The binder covers a surface where a glycine-rich loop and a loop bearing phenylalanine and isoleucine lie beside strands with aromatic side chains, with acidic residues scattered among them. This surface belongs to a lipocalin-like domain-containing protein from Christiangramia, and the binder is a nanobody. Every structure and binding effect described here is computed, and none is measured.

Target sequence: MVRKIIYISLIASLMIYCSSDDSEELLITVDIEQGLLGEWHVESDCHRTHIWTFYDDGRFGYTFNNTTNIGSYSLSERNLTTRGFNDIGGGENNYTIMVLTQERLELDDKADFGIDYKLVRTCD

Starting nanobody: QVQLVESGGGLVQAGGSLRLSCAASGRTSSFNRMGWFRQAPGKEREFVAVVAWIGGLTDYAHSVKGRFTISRDNAKNTVYLQMNSLKPEDTAVYYCAVRASGSGGKREIYWGQGTQVTVSS

A model of the two together, with the target as the first chain:
């Protein structure tokens, strides 16, 4: 059973949620650990293979143009860290999960040089 | 060792265009982000634009969105910043930077020397 969760409201800080929701909205409707698992397509790049895969054993797959590189990930609440690809760089990347539903995953990279990702279960 | 060399800065009239280049060498297989920052006199360095090394997704500071375009030439390990509709407020030293994985997968940031862009009214 999956319940809709608005993370800011679970922290019981409605004033903070109201003051910050006009530009970015937190929307979590599934269990984070289970809901993250599987394949996610980069939405803006649906015309080609650009897939993030989260395995239940902590492996992270990055598939681009039919080449898959395997690294790892870890979760702490909404904080997602991805690490390493076997034979290419990629390094450590730290994201905050802002949206996680059955169909969508949105990640904010708030560090310098951040790139936000919008991912979907199915293209088109 | 990573080396970044910027070029293409100069003096331009408001409304004009410039194209900055940043050629990278060393450890390029470890890169994950490459892009541009700028620093005006008396101000802190601020983010301008970034491109993902693999996949090519881009992002921009709000103040330059729609006017600046970042792109990458994979064959030359070079990133470009096309700056259109330049304003006096864009006057700054522009720095190329790369975010790369270091030993143990730790994130490292390397910086170029900077190139001056001056926009006259």
């Amino acid at each position: 059973m999956v319940r809709k969760i608005i993370y800011i409201s679970l922290i019981a800080s409605l004033m903070i949620y109201c003051s910050s929701d006009d530009s970015e909205e937190l929307l979590i409707t599934v269990d984070i650990e289970q809901g993250l698992l599987g394949e996610w397509h980069v939405e803006s790049d649906c015309h080609r293979t650009h897939i993030w895969t989260f395995y239940d054993d902590g492996r992270f797959g990055y598939t681009f143009n039919n080449t898959t590189n395997i690294g790892s990930y870890s979760l702490s609440e909404r904080n997602l860290t991805t690490r390493g690809f076997n034979d290419i760089g990629g390094g450590e990347n730290n994201y905050t999960i802002m949206v996680l539903t059955q169909e969508r995953l949105e990640l904010d990279d708030k560090a310098d040089f951040g790139i936000d990702y919008k991912l979907v279960r199915t293209c088109d | 060792q990573v080396q970044l060399v910027e070029s293409g800065g100069g003096l331009v009239q408001a409304g004009g265009s410039l194209r900055l280049s940043c050629a990278a060498s060393g450890r390029t297989s470890s890169f994950n982000r490459m892009g541009w920052f700028r620093q005006a006199p008396g101000k802190e360095r601020e983010f301008v634009a970034v491109v993902a090394w693999i996949g090519g997704l881009t992002d921009y500071a709000h103040s330059v969105k729609g006017r600046f375009t970042i792109s990458r030439d994979n064959a030359k390990n070079t990133v470009y910043l096309q700056m259109n509709s330049l304003k006096p407020e864009d006057t700054a030293v522009y720095y190329c930077a790369v975010r790369a994985s270091g030993s143990g997968g730790k994130r490292e940031i390397y910086w170029g020397q900077g190139t001056q862009v001056t926009v006259s009214s």

Numbering runs sequentially along each chain and follows no antibody scheme. At the start, binder residues R33, F37, V50, A97 and R99 gather around target F113, with both arginines forming salt bridges to target D109. Binder I54 lies against target Y62, F64 and I88, and binder L57 against target V42 and Y117.

## Candidate 1: position 30

S30→H in CDR1 leaves computed binding about level. Neither serine nor histidine makes a lasting contact with the target, which probably explains the indifference. The starting design remains the incumbent.

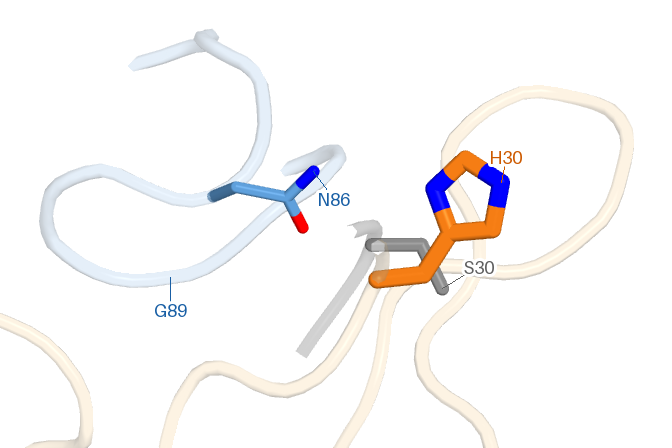
S30→H beside target N86 and G89, with the old side chain in gray, the new one in orange and target residues in blue. Here and below, any dashes link polar atoms that lie close in one sampled model; the text follows the consensus of the predictions, so the two can differ.

## Candidate 2: positions 32, 35 and 55

N32→Y, G35→W and G55→F together rank lower and are dropped. In the incumbent, N32 and G35 only graze target N93 and F113 respectively, while the G55 backbone hydrogen-bonds to target R48. The variant has no reliable pose. Added aromatic bulk may be hard to accommodate, but this candidate cannot assign blame to any one change.

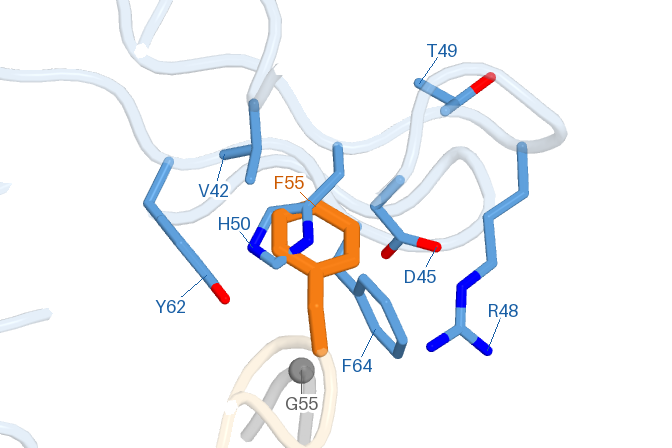
G55→F laid onto the earlier design's pose, near target R48, H50, Y62 and F64.

## Candidate 3: position 101

With S101→R in CDR3, the prediction is essentially unchanged, and serine stays. It brushes target G90 and G91, whereas arginine finds no steady partner, so the extra length and charge appear to go unused.

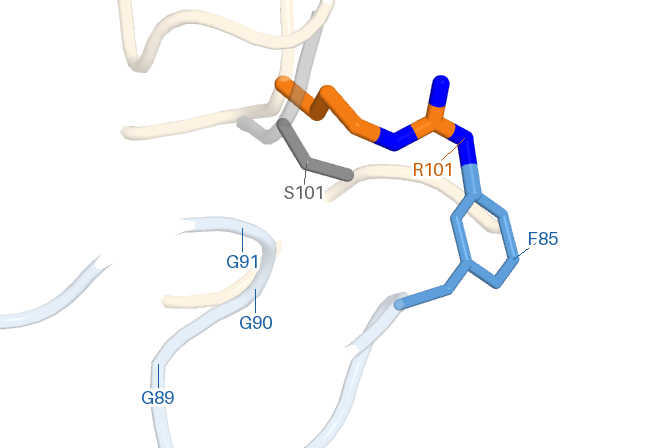
S101→R with target F85, G89, G90 and G91.

## Candidate 4: position 32

N32→Y alone is disfavored by the calculation. Asparagine has only a glancing contact with target N93, yet with tyrosine the nanobody can no longer be placed with confidence. A large, rigid ring may fit poorly at this spot in CDR1.

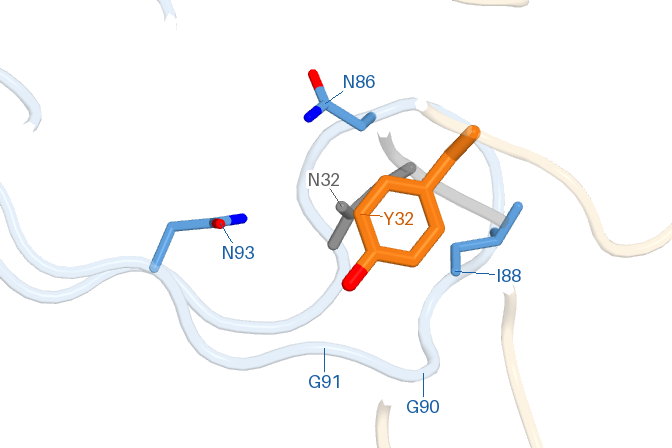
N32→Y near target N86, I88 and N93.

## Candidate 5: position 55

G55→R in CDR2 comes out behind in the prediction. Glycine bonds to target R48 through its backbone, and the variant's pose is uncertain. One possible reason is that a new positive charge is unwelcome so near a target arginine.

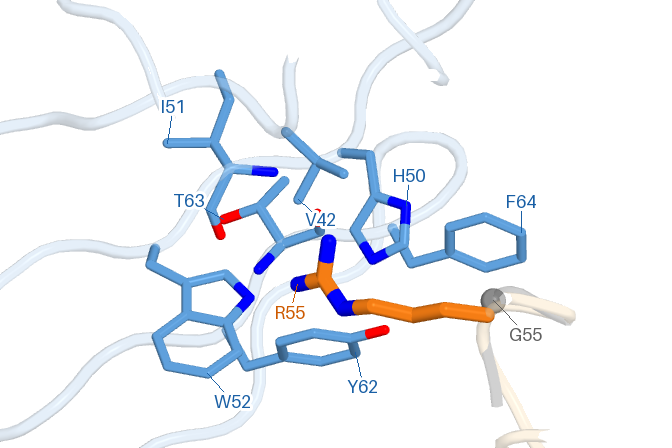
G55→R laid onto the earlier design's pose, with target V42, H50, Y62 and F64.

## Candidate 6: position 99

R99→K in CDR3 is predicted to strengthen binding, and this design becomes the incumbent. Lysine still rests on target F113 but gives up arginine's salt bridge to target D109 and its hydrogen bond to the target D112 backbone.

The pose also shifts. Binder N32 and R33 gain hydrogen bonds to the backbones of target I88 and F113 respectively, and binder A52 meets target D87. Meanwhile R33 leaves target I115, and binder G55 loses its bond to target R48. The benefit plausibly comes from this reseating, since position 99 itself only loses contacts.

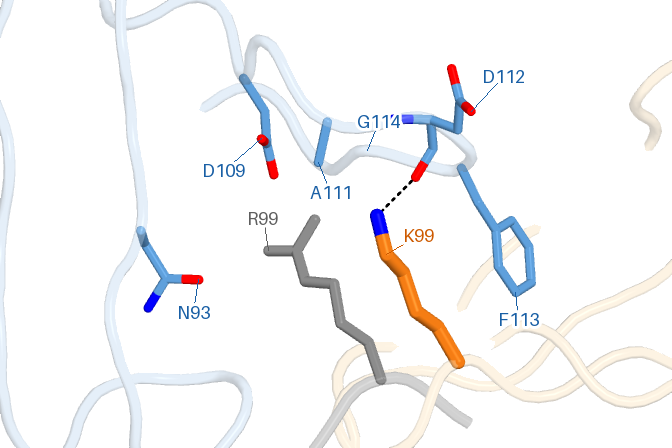
R99→K among target D109, D112 and F113.

## Candidate 7: position 50

After V50→T in CDR2, computed binding goes down, and the incumbent stands. Valine lies against target F113 and I115, while the threonine variant gives no dependable pose. The side chains are similar in shape, so the likely cost in this setting is a hydroxyl replacing a methyl beside nonpolar partners.

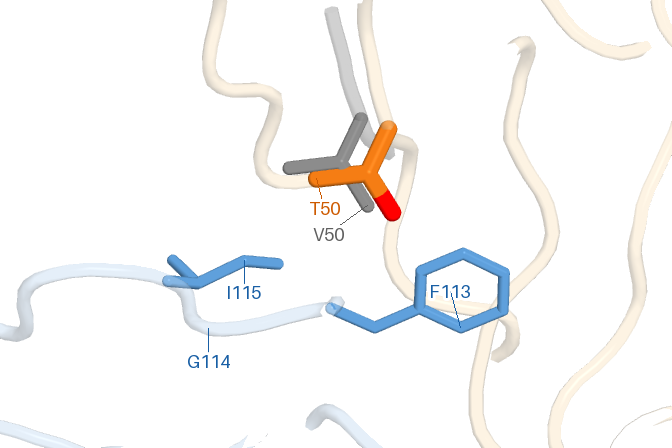
V50→T beside target F113, G114 and I115.

## Candidate 8: positions 33, 50 and 55

R33→L, V50→T and G55→Y together come out ahead in the prediction, and all three are carried forward. In CDR1, L33 gives up the salt bridge to target D109 and the hydrogen bond to the target F113 backbone. It keeps the packing on target I88 and F113 and extends it to G114 and I115. T50 holds target F113 but not I115.

Y55 trades glycine's backbone bond with target D87 for one with target R48, and its ring meets target Y62, F64, F85 and D87. Binder I54 withdraws from those last two residues. Elsewhere, binder D59 reaches target I115, binder I109 reaches target F113, and binder K99 bonds to the F113 backbone. Broader nonpolar coverage is a reasonable explanation, though no change is isolated. T50, disfavored alone, may be either helpful or merely tolerated in this company.

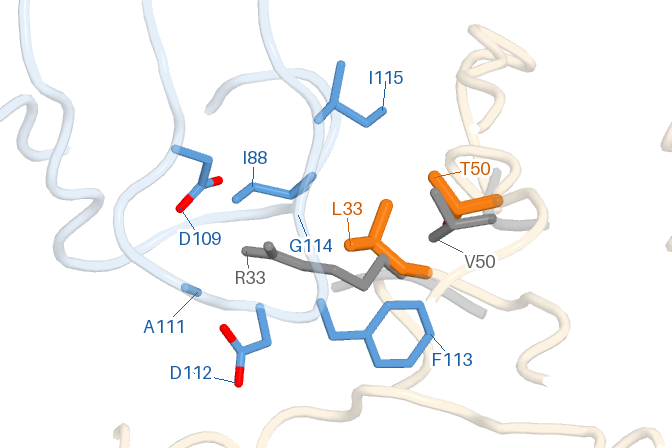
R33→L and V50→T with target I88, D109, F113 and I115.

## Candidate 9: position 52

A52→K in CDR2 ranks far lower. Alanine sits against target D87, which might seem to invite a salt bridge, but the lysine variant has no trustworthy pose. The space may simply be too tight for a long side chain.

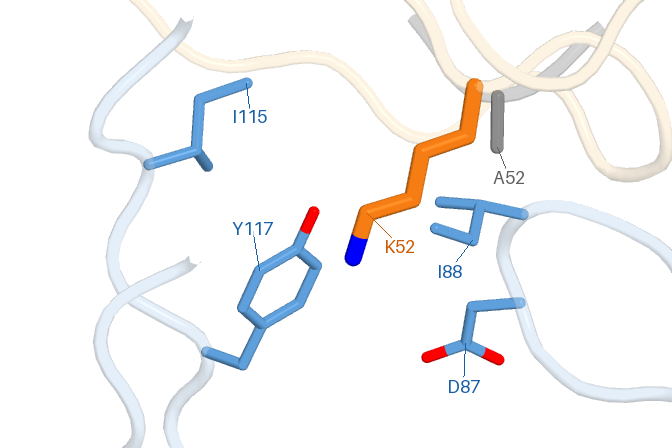
A52→K near target D87, I88, I115 and Y117.

## Candidate 10: position 33

L33→V is predicted to weaken binding greatly. Leucine spans target I88, F113, G114 and I115, while valine reaches only F113. Binder D59 also loses target I115, and a new contact from binder F47 to target F113 does not compensate. Reach seems to matter here as well as hydrophobicity.

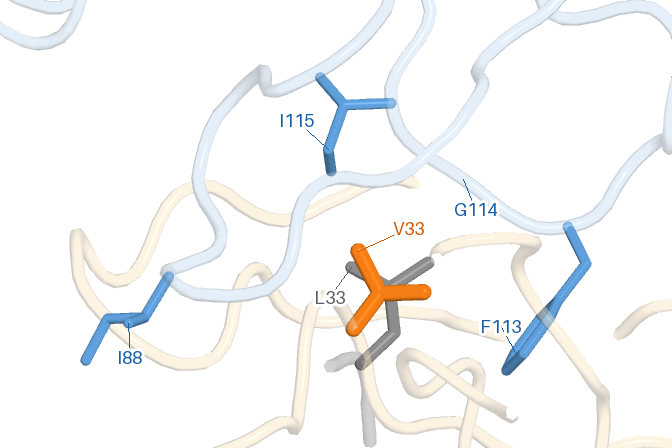
L33→V facing target I88, F113, G114 and I115.

## Candidate 11: position 109

I109→F in CDR3 is strongly disfavored by the calculation. Either side chain touches target F113, but the neighbors rearrange. Binder K99 moves its hydrogen bond from the F113 backbone to target N93, binder R107 loses its bond to N93, and binder N32 picks up target G89. The larger ring may disturb the fit around F113.

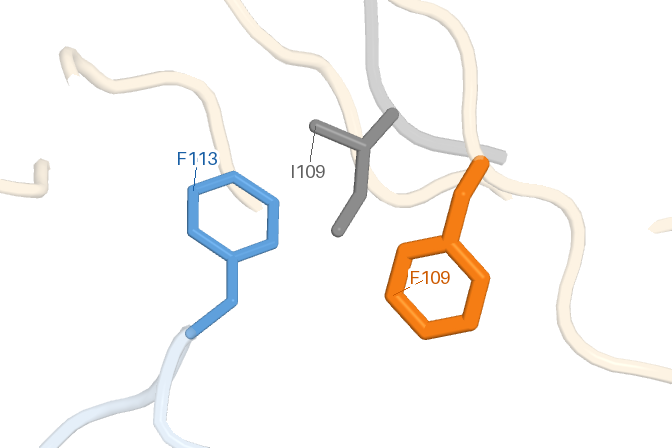
I109→F beside target F113.

## Candidate 12: positions 33, 57 and 107

The combination of L33→D, L57→F and R107→K falls far behind in the prediction, with no well-defined pose. In the incumbent, L33 covers the patch around target F113, and L57 in CDR2 lies on target V42, H50, I115 and Y117. R107 in CDR3 hydrogen-bonds to target N93 and the backbones of G89, G90 and E92. A carboxylate in leucine's nonpolar site is a plausible liability, but the three effects cannot be separated.

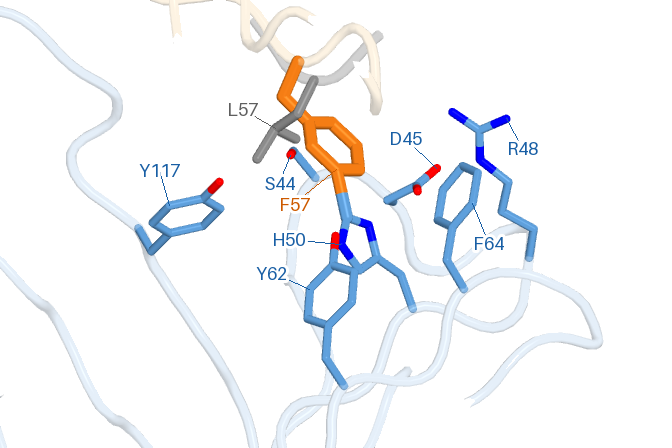
L57→F with target R48, H50, Y62, F64 and Y117.

## Candidate 13: position 32

With N32→L in CDR1, computed binding goes up sharply, giving a new incumbent. Both residues lie against target I88, so the contacts alone do not explain the size of the gain. Leucine probably offers isoleucine a better nonpolar partner than an amide does, without the rigid bulk of the tyrosine tried on the starting design.

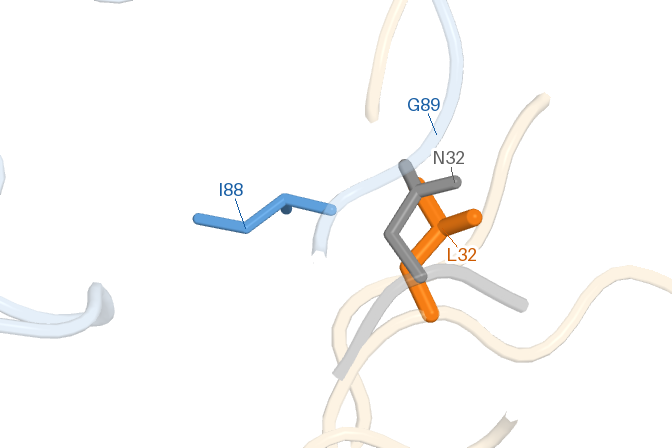
N32→L beside target I88 and G89.

## Candidate 14: position 109 alongside L32

I109→F, now made on the incumbent carrying L32, again ranks far lower. Contact with target F113 persists, while binder F37 gains target D112 and binder Y55 loses target F85. The side effects differ from those in candidate 11, which suggests that the ring itself fits poorly and no single lost contact is responsible.

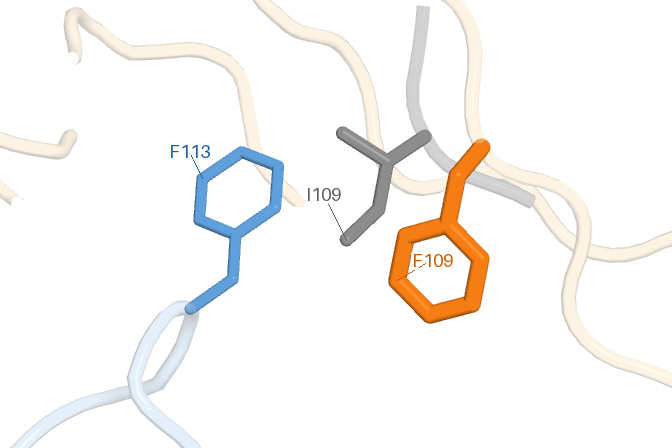
I109→F with target F113.

## Candidate 15: positions 33, 98 and 107

Together, L33→N, V98→T and R107→N are predicted to weaken binding by a wide margin. Of leucine's partners, N33 retains only target F113, which position 98 in CDR3 merely skims before and after. N107 still bonds to target N93, but its backbone partners are target G91 and E92 in place of I88 and G90.

Binder L32, Y55 and L57 lose target I88, F85 and V42 respectively, although Y55 gains target H50. New hydrogen bonds join binder T50 and G105 to the backbones of target F113 and E92. These polar gains apparently cannot repay the lost packing, though no one change can be singled out.

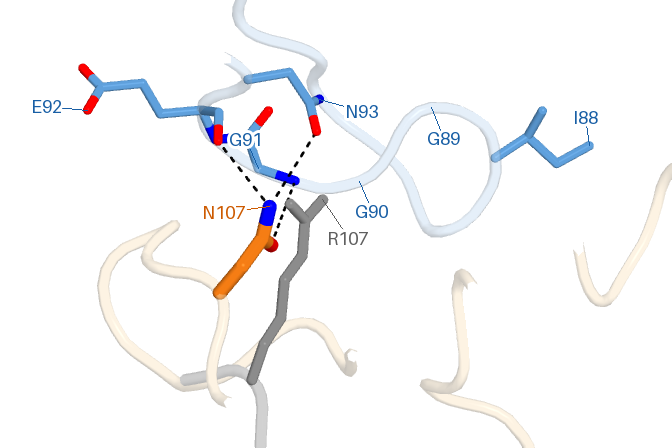
R107→N along target residues I88 through N93.

## Candidate 16: position 99

K99→V sends computed binding steeply down. Valine still touches target F113 but cannot donate lysine's hydrogen bond to its backbone. Since both lysine and arginine can bond to this loop, the position appears to call for length and a polar tip.

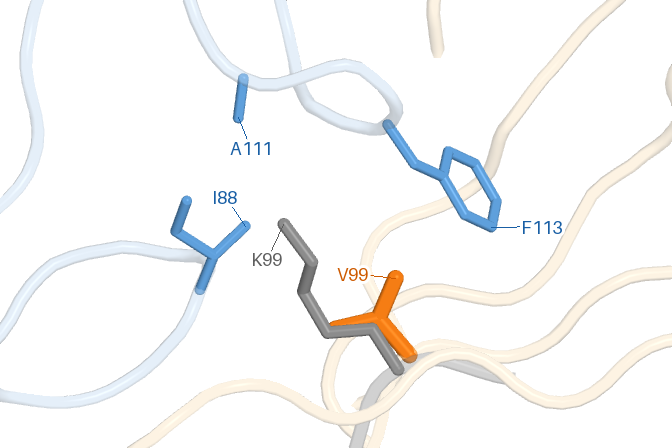
K99→V near target I88, A111 and F113.

## Candidate 17: position 55

Y55→F ranks about even with the incumbent, so tyrosine is kept. Phenylalanine preserves the backbone hydrogen bond to target R48 and the packing against target Y62, F64 and F85. The hydroxyl therefore seems dispensable.

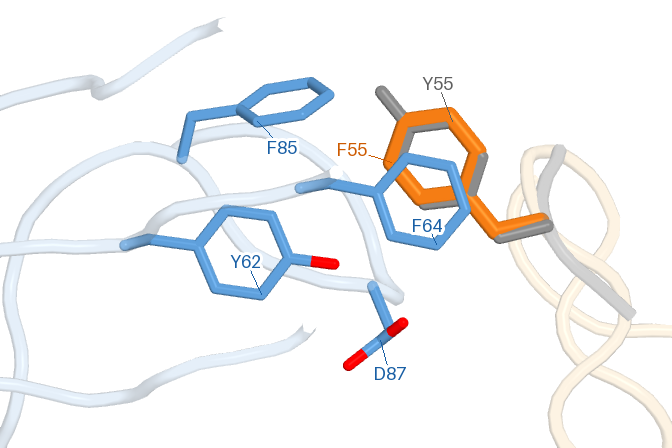
Y55→F among target Y62, F64, F85 and D87.

## Candidate 18: positions 50, 55 and 99

T50→F, Y55→L and K99→V are heavily disfavored as a set, and the calculation settles on no clear pose. In the incumbent, T50 and K99 engage target F113, while Y55 meets the target's aromatic cluster. K99→V is already very costly alone and could account for the result, leaving the other two changes unjudged.

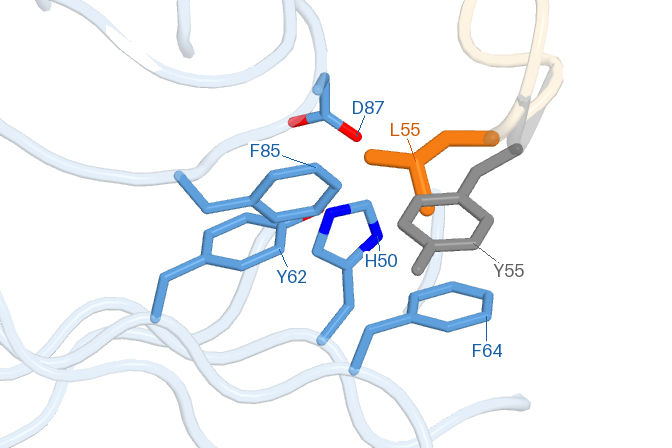
Y55→L laid onto the earlier design's pose, near target Y62, F64 and F85.

## The resulting design and what the target wants

The best design is candidate 13, which ranks far higher than the start and has a confidently predicted interface. It carries N32→L, R33→L, V50→T, G55→Y and R99→K.

Final nanobody: QVQLVESGGGLVQAGGSLRLSCAASGRTSSFLLMGWFRQAPGKEREFVATVAWIYGLTDYAHSVKGRFTISRDNAKNTVYLQMNSLKPEDTAVYYCAVKASGSGGKREIYWGQGTQVTVSS

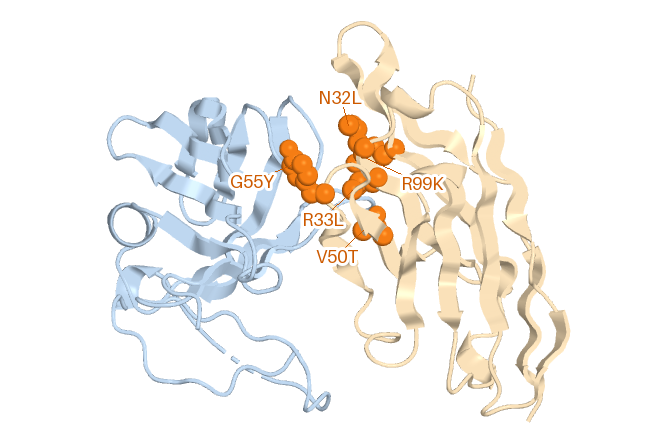
The final complex, with the target in pale blue, the binder in pale orange and side chains that differ from the start as orange spheres.

The predictions favor a largely nonpolar enclosure for target F113, formed by binder L33, F37, T50, A97, K99 and I109. Within it, they prefer leucine's reach at 33, isoleucine over phenylalanine at 109, and a lysine at 99 that bonds to the target backbone. Leucine at binder position 32, against target I88, is strongly favored. The starting salt bridges to target D109 appear unnecessary.

At binder position 55, tyrosine and phenylalanine serve about equally against target Y62, F64 and F85. Binder L57 covers target V42, D87, I115 and Y117, and binder R107 hydrogen-bonds to the glycine-rich loop and target N93, though neither is tested alone.

On the binder, the predictions argue against valine at 33 or 99, lysine in place of the small A52, and, at least in the starting design, tyrosine at 32 or arginine at 55. The changes tried at 30 and 101 offer no computed gain, and threonine at 50 comes out ahead only when introduced with L33 and Y55.